Tuning a nanobody against a CMP/dCMP-type deaminase domain-containing protein

A methionine begins the chain of the target, a CMP/dCMP-type deaminase domain-containing protein, and offers a flexible, nonpolar side chain just ahead of a helix. A nanobody is modelled against this spot. All structures and binding outcomes here are computed predictions, and none comes from an experiment.

Target: MITVLSDAAWGARENAHLHGKTAVGAAALSAQGNMYSGCNVEHRFRAHDVHAEVNALTSMTAAGDGPAVAIVIAAARERFTPCGSCLDWIFELGGPDCLVSFQGQPGGPVETLRADELMPHYPC

Starting nanobody: QVQLVETGGGLVQPGGSLRLSCTASGFTSNYGDDNWVRQAPGKGLEWLSGISLNNDNTYYVDSVKGRFTISRDNAKNTLYLQMNSLQPDDTAVYFCARLALIDRSSNRVKIYWGQGTQVTVSS

Predicted structure:
Amino acid sequence: MITVLSDAAWGARENAHLHGKTAVGAAALSAQGNMYSGCNVEHRFRAHDVHAEVNALTSMTAAGDGPAVAIVIAAARERFTPCGSCLDWIFELGGPDCLVSFQGQPGGPVETLRADELMPHYPC
Amino acid sequence: QVQLVETGGGLVQPGGSLRLSCTASGFTSNYGDDNWVRQAPGKGLEWLSGISLNNDNTYYVDSVKGRFTISRDNAKNTLYLQMNSLQPDDTAVYFCARLALIDRSSNRVKIYWGQGTQVTVSS
């Protein structure tokens, strides 16, 4: 699970559209066994940015698929946590049991938590 | 034609250890992940651990880190889960599963499941 999603997330990251410095990729696995990848698409007005997580999850929804059971997030950083907005989307389209994984370099260590471990008091 | 078969389940006392095995046959691809998943009585599926078929990287949920160890023997095409410090809430049916990419152009994956092996932790 993690290897397939990780490879897809790093691949999608290469397509990021940036105004800032950080490219992010994401890949989500649906309960039906389908994979959806995405990257961050940044807007000149940064309040309008599309995050990689949202891009992947909404692509799943657009295909008539869901819920997500896992998502991997890939970015060249030492550490990252999805923003509150992305966690909201992960709860909405995946749920509290959705696995959320972070990888800071290709082939590197992966941290995996359930969505409800990242935000234990989320009102779902 | 493809098959995953779990063995090694059983009854253990709290604090005990078990080693689960999963033998794979009929697979033609070496790209993907092998995984251990469990289902406790009356509950949903809980993913525990995974290992890459390609580079042997391992992954765990926090609740089993330090207690459970995933490994593979490529010569025997066998996946292992070493379970230590077992507690009653580890009681479940344990499944092995292989996630494989079946069509890269469409990003299609398939999950192959074993039949499961029962682990019971009770004094």

Numbering runs sequentially along each chain, with no antibody scheme. At the start, binder D33 in CDR1 hydrogen-bonds to the beginning of the target helix, while binder W47 and L99 lie against target M1. CDR2 reaches target I2 and V110, and CDR3 covers target G33 and M35.

What happens when the binder takes Y31D in CDR1 and L99F in CDR3?

Result: The mutant underperforms the start in silico. Binder Y31 originally touches target V4 and hydrogen-bonds to D7, while binder L99 meets target M1 and V4. The mutant cannot be placed reliably. An aspartate may repel target D7, but either mutation could be responsible.

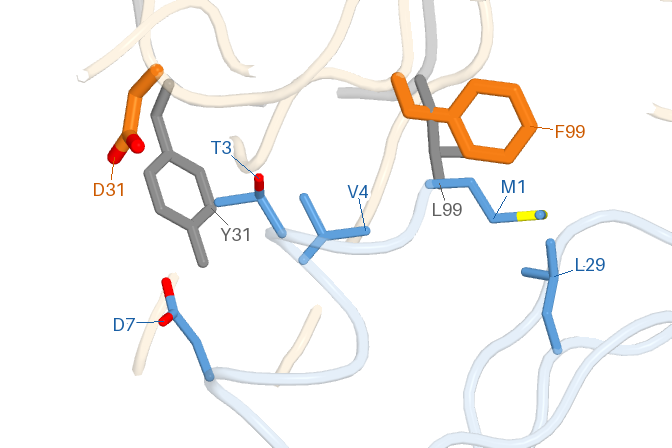
Y31D and L99F near target M1, V4 and D7, with old side chains gray, new ones orange and target residues blue. These views use one predicted model apiece and draw its polar contacts as dashes; the text goes by what most predictions agree on, which may be fewer bonds.

How does the binder fare with N35Y in CDR1 and N57S in CDR2?

Result: It is predicted to bind more weakly. Beforehand, binder N35 grazes target M1, and binder N57 hydrogen-bonds to the backbone of target G107. No dependable model shows what replaces these contacts.

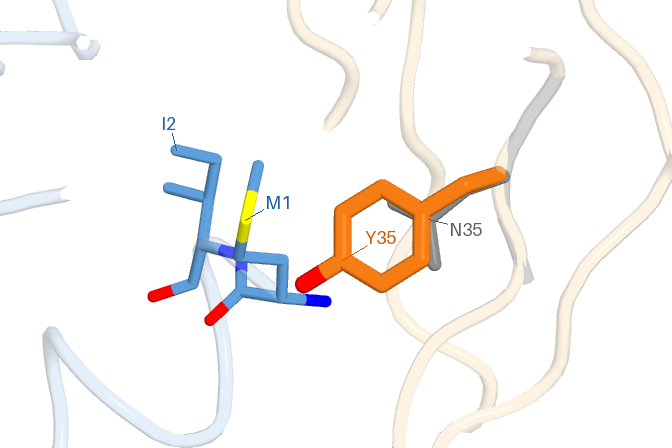
N35Y overlaid on the earlier pose, beside target M1 and I2.

What about L101Y and N107I, both in CDR3?

Result: The pair is predicted to diminish binding. Both original residues meet target M35, though L101 only brushes it. The new pose is too uncertain to explain the loss.

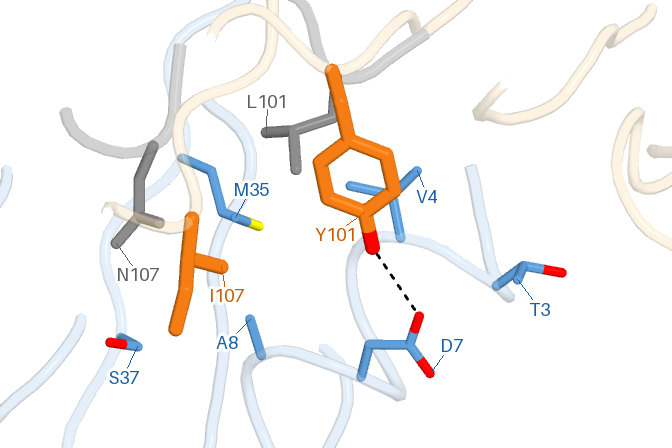
L101Y and N107I with target V4, D7 and M35.

What does N35F do alone?

Result: This mutant underperforms in silico and has no well-defined pose. A small polar side chain at the edge of target M1 becomes a large nonpolar ring, which the space may not suit.

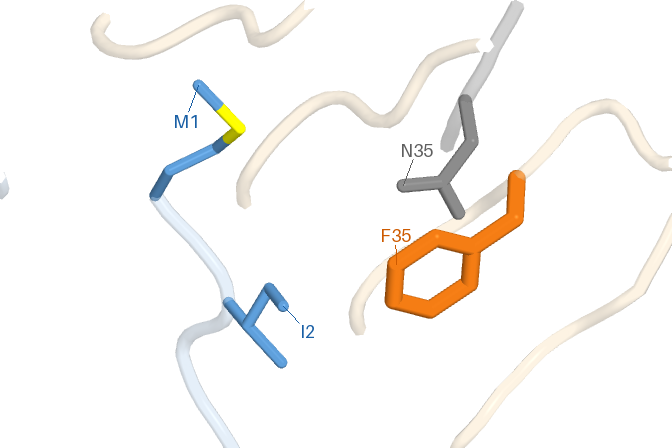
N35F beside target M1 and I2.

Where do G32N in CDR1 and N57M lead?

Result: Predicted binding weakens. Binder G32 lightly touches target T3 and V4, so a side chain might crowd them, and methionine cannot reproduce an asparagine's hydrogen bond to target G107. With the mutant's placement unresolved, both reasons are conjecture.

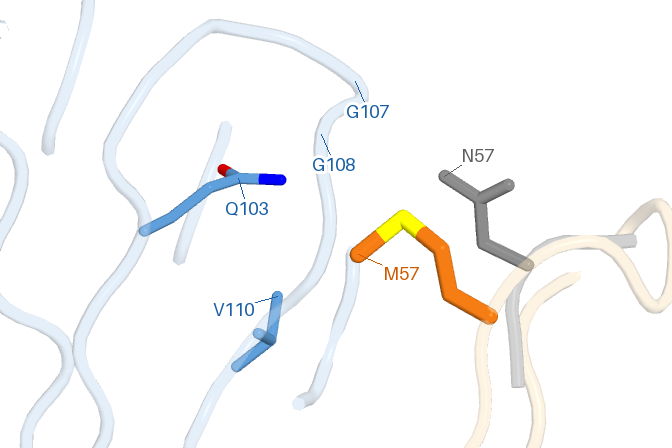
N57M near target Q103, G107 and V110.

How does G32L work out alongside V109L in CDR3?

Result: The combination underperforms in silico, without a trustworthy pose. Binder V109 originally rests on target G33 and M35. Both mutations add bulk near the target, but their effects cannot be separated.

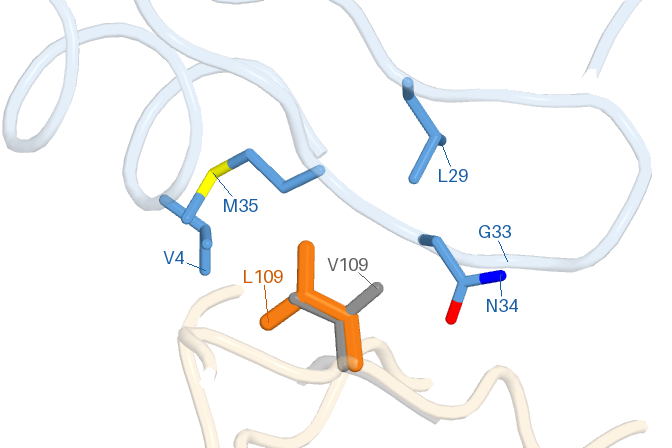
V109L overlaid on the earlier pose, near target L29, G33 and M35.

What follows from D33M with N57H?

Result: The mutant is predicted to bind more weakly. Binder D33 hydrogen-bonds to the backbone of target M1, T3 and V4, and to the T3 side chain. Methionine is ill suited to that role, although the uncertain pose leaves the part played by N57H open.

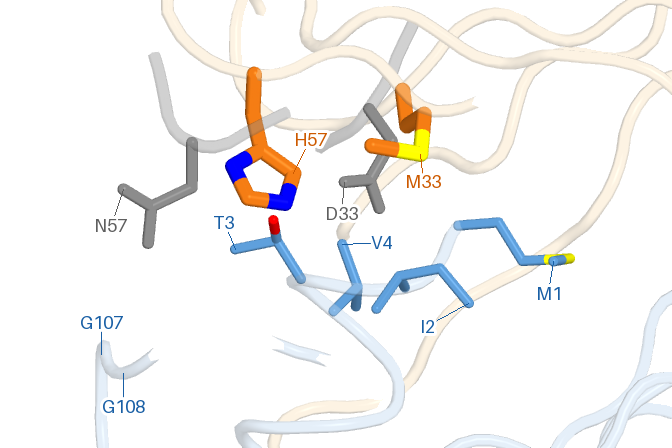
D33M and N57H with target M1, T3, V4 and G107.

And what of D33F by itself?

Result: It is predicted to diminish binding, so the start remains the running best. No reliable pose emerges. Backbone NH groups at the beginning of a helix suit an aspartate, and a phenyl ring presumably leaves them without a partner.

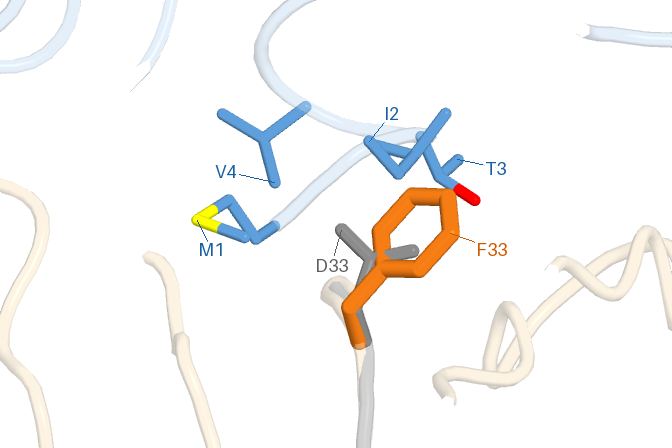
D33F overlaid on the earlier pose, beside target M1, I2, T3 and V4.

What happens with L99M and R108K in CDR3?

Result: This mutant outperforms the start in silico and becomes the running best. Binder M99 keeps leucine's contacts with target M1 and V4 and also reaches L5 and L29. Binder K108 hydrogen-bonds to target N34, whereas arginine has no lasting contact. Either gain could matter.

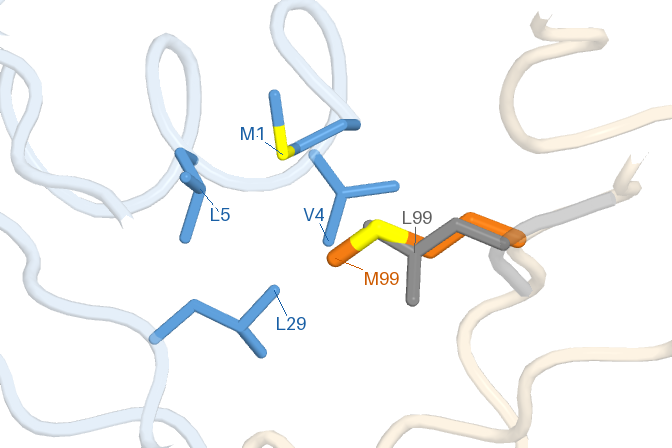
L99M among target M1, V4, L5 and L29.

What does adding N55T in CDR2 do?

Result: It is predicted to boost binding and is carried forward. Neither side chain consistently touches the target, and binder S52 loses its hydrogen bond to target T3, so the contacts do not explain the gain.

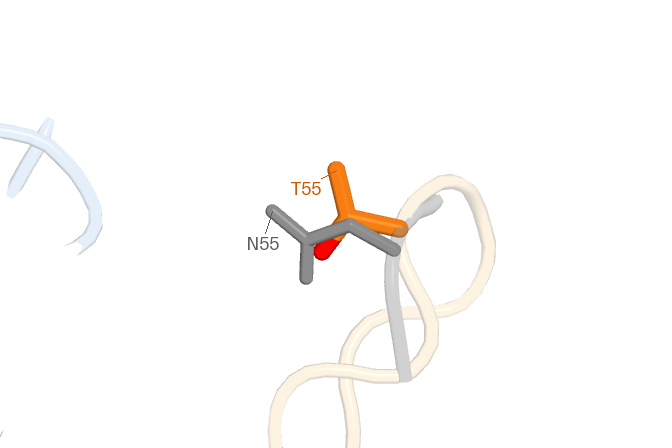
N55T, with no target residue near enough to draw.

How does the running best respond to Y31V with M99Y?

Result: The mutant is predicted to bind far more weakly and cannot be positioned with confidence. Valine lacks the hydroxyl with which binder Y31 can bond to target D7. A rigid tyrosine may also fit poorly where binder M99 lies among target M1, V4, L5 and L29.

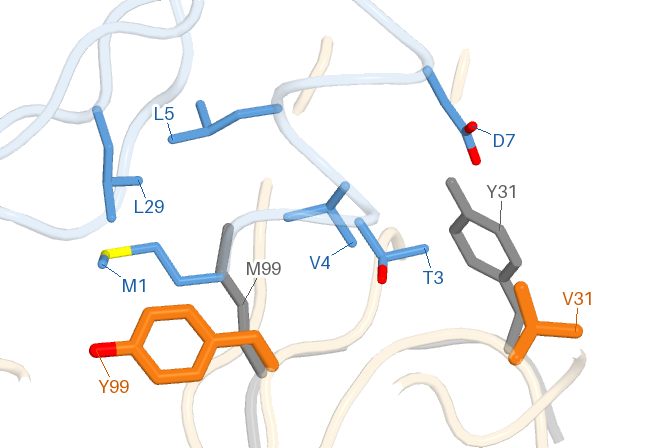
Y31V and M99Y with target M1, V4, D7 and L29.

What is the effect of N35I?

Result: It underperforms by a wide margin in silico. In the running best, binder N35 hydrogen-bonds to the backbone of target M1, whereas isoleucine only rests against that residue. Neighbors shift too: binder W47 loses target I2 and T112, while binder G32 and S52 gain hydrogen bonds to target T3. Taken with the aromatic mutants, this suggests that position 35 prefers a small polar side chain.

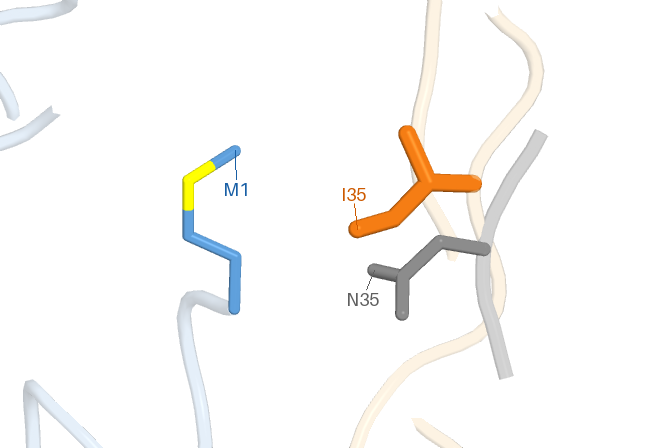
N35I beside target M1.

What comes of M99A with A100L in CDR3?

Result: The mutant is predicted to bind more tightly, and both mutations are kept. Binder A99 retains only target M1, and position 100 has no steady contact before or after. Elsewhere, binder Y59 gains a hydrogen bond to target T3, binder L101 meets target V4, and binder N107 pairs backbones with target M35. Binder D33 and N35 lose bonds to the backbone of target V4 and M1, respectively. The interface may settle into a better overall fit, but neither mutation can be credited alone.

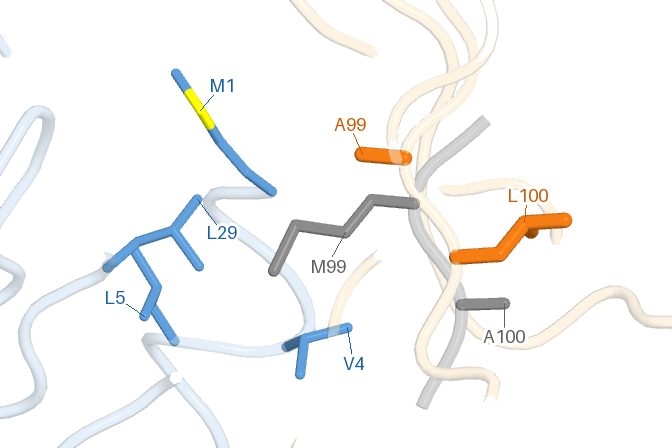
M99A and A100L with target M1, V4, L5 and L29.

What if K108R restores the arginine?

Result: Predicted binding is about the same, and K108 stays. Both residues hydrogen-bond to the backbone of target Q32, so either long, positive side chain seems adequate.

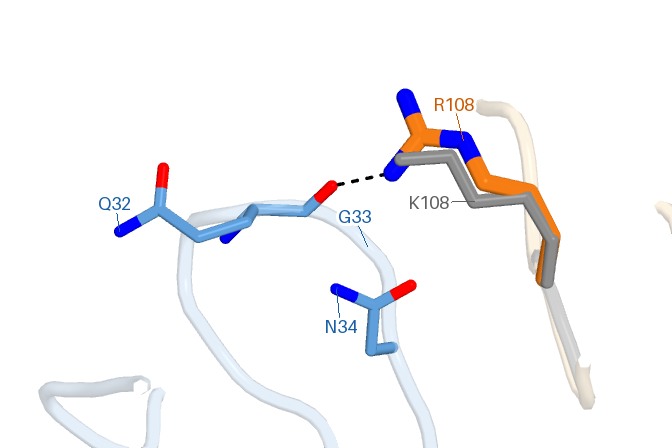
K108R near target Q32, G33 and N34.

How does Y59V in CDR2 turn out?

Result: It is predicted to diminish binding sharply. Valine still touches target I2 and V110 but loses tyrosine's hydrogen bond to T3. Binder L101 also leaves target V4, although binder N35 regains its bond to target M1. Tyrosine's reach and hydroxyl probably supply something that a small nonpolar residue cannot.

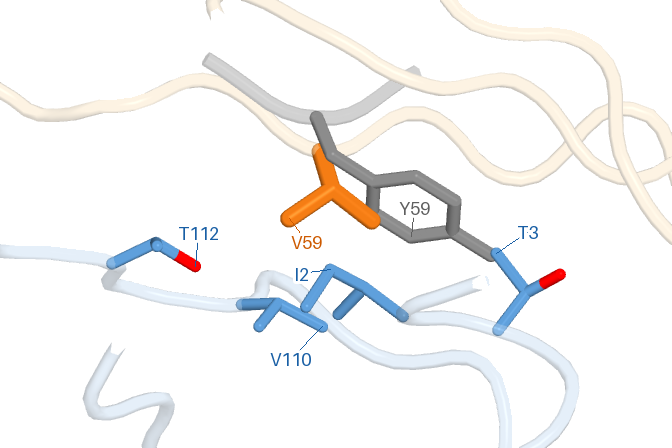
Y59V with target I2, T3 and V110.

What do A99F and K108R do together?

Result: They underperform the running best in silico. Binder F99 adds target V4 and L29 to alanine's contact with M1, and the hydrogen bond from binder position 108 moves from target Q32 to N34. Since K108R alone changes little, phenylalanine is the likelier cause, despite its extra contacts.

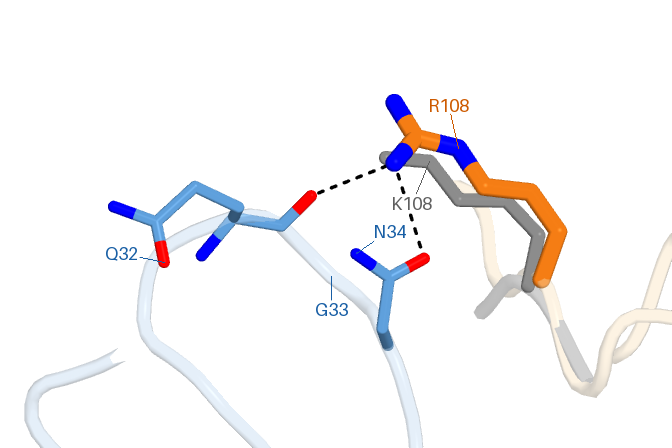
K108R beside target Q32, G33 and N34.

The best design overall carries N55T, L99A, A100L and R108K relative to the start. It far outperforms the start in silico, and its interface is predicted with moderate confidence.

Final nanobody: QVQLVETGGGLVQPGGSLRLSCTASGFTSNYGDDNWVRQAPGKGLEWLSGISLNTDNTYYVDSVKGRFTISRDNAKNTLYLQMNSLQPDDTAVYFCARALLIDRSSNKVKIYWGQGTQVTVSS

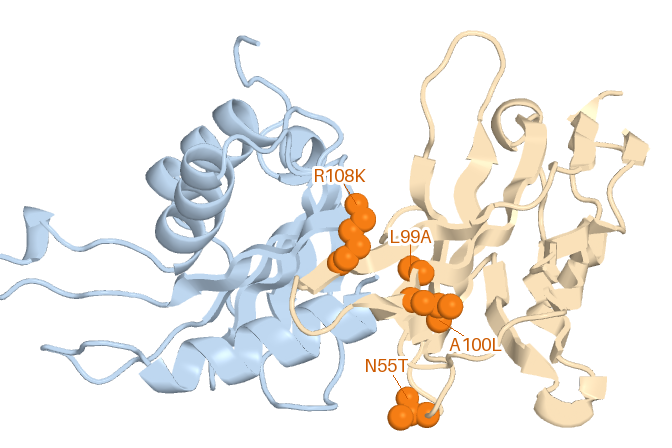
The whole final complex, with the target pale blue, the binder pale orange and side chains that differ from the start as orange spheres.

The predictions favor a binder that meets the beginning of the target helix with polar groups: aspartate at 33 for the exposed backbone, asparagine at 35 beside target M1, and tyrosine at 59 for target I2, T3 and V110. Binder Y31 bonds to target D7, though it is never mutated alone. Binder W47, which is untested, supplies an aromatic surface for target M1 and I2.

In CDR3, the favored design has alanine at 99 paired with leucine at 100, and lysine or arginine at 108. Binder N107 and V109 make backbone bonds to the target strand at M35 and G33. The predictions argue against nonpolar replacements at 33 and 35, against valine at 59, and probably against aromatic rings at 99, where touching more of the target need not mean tighter modelled binding.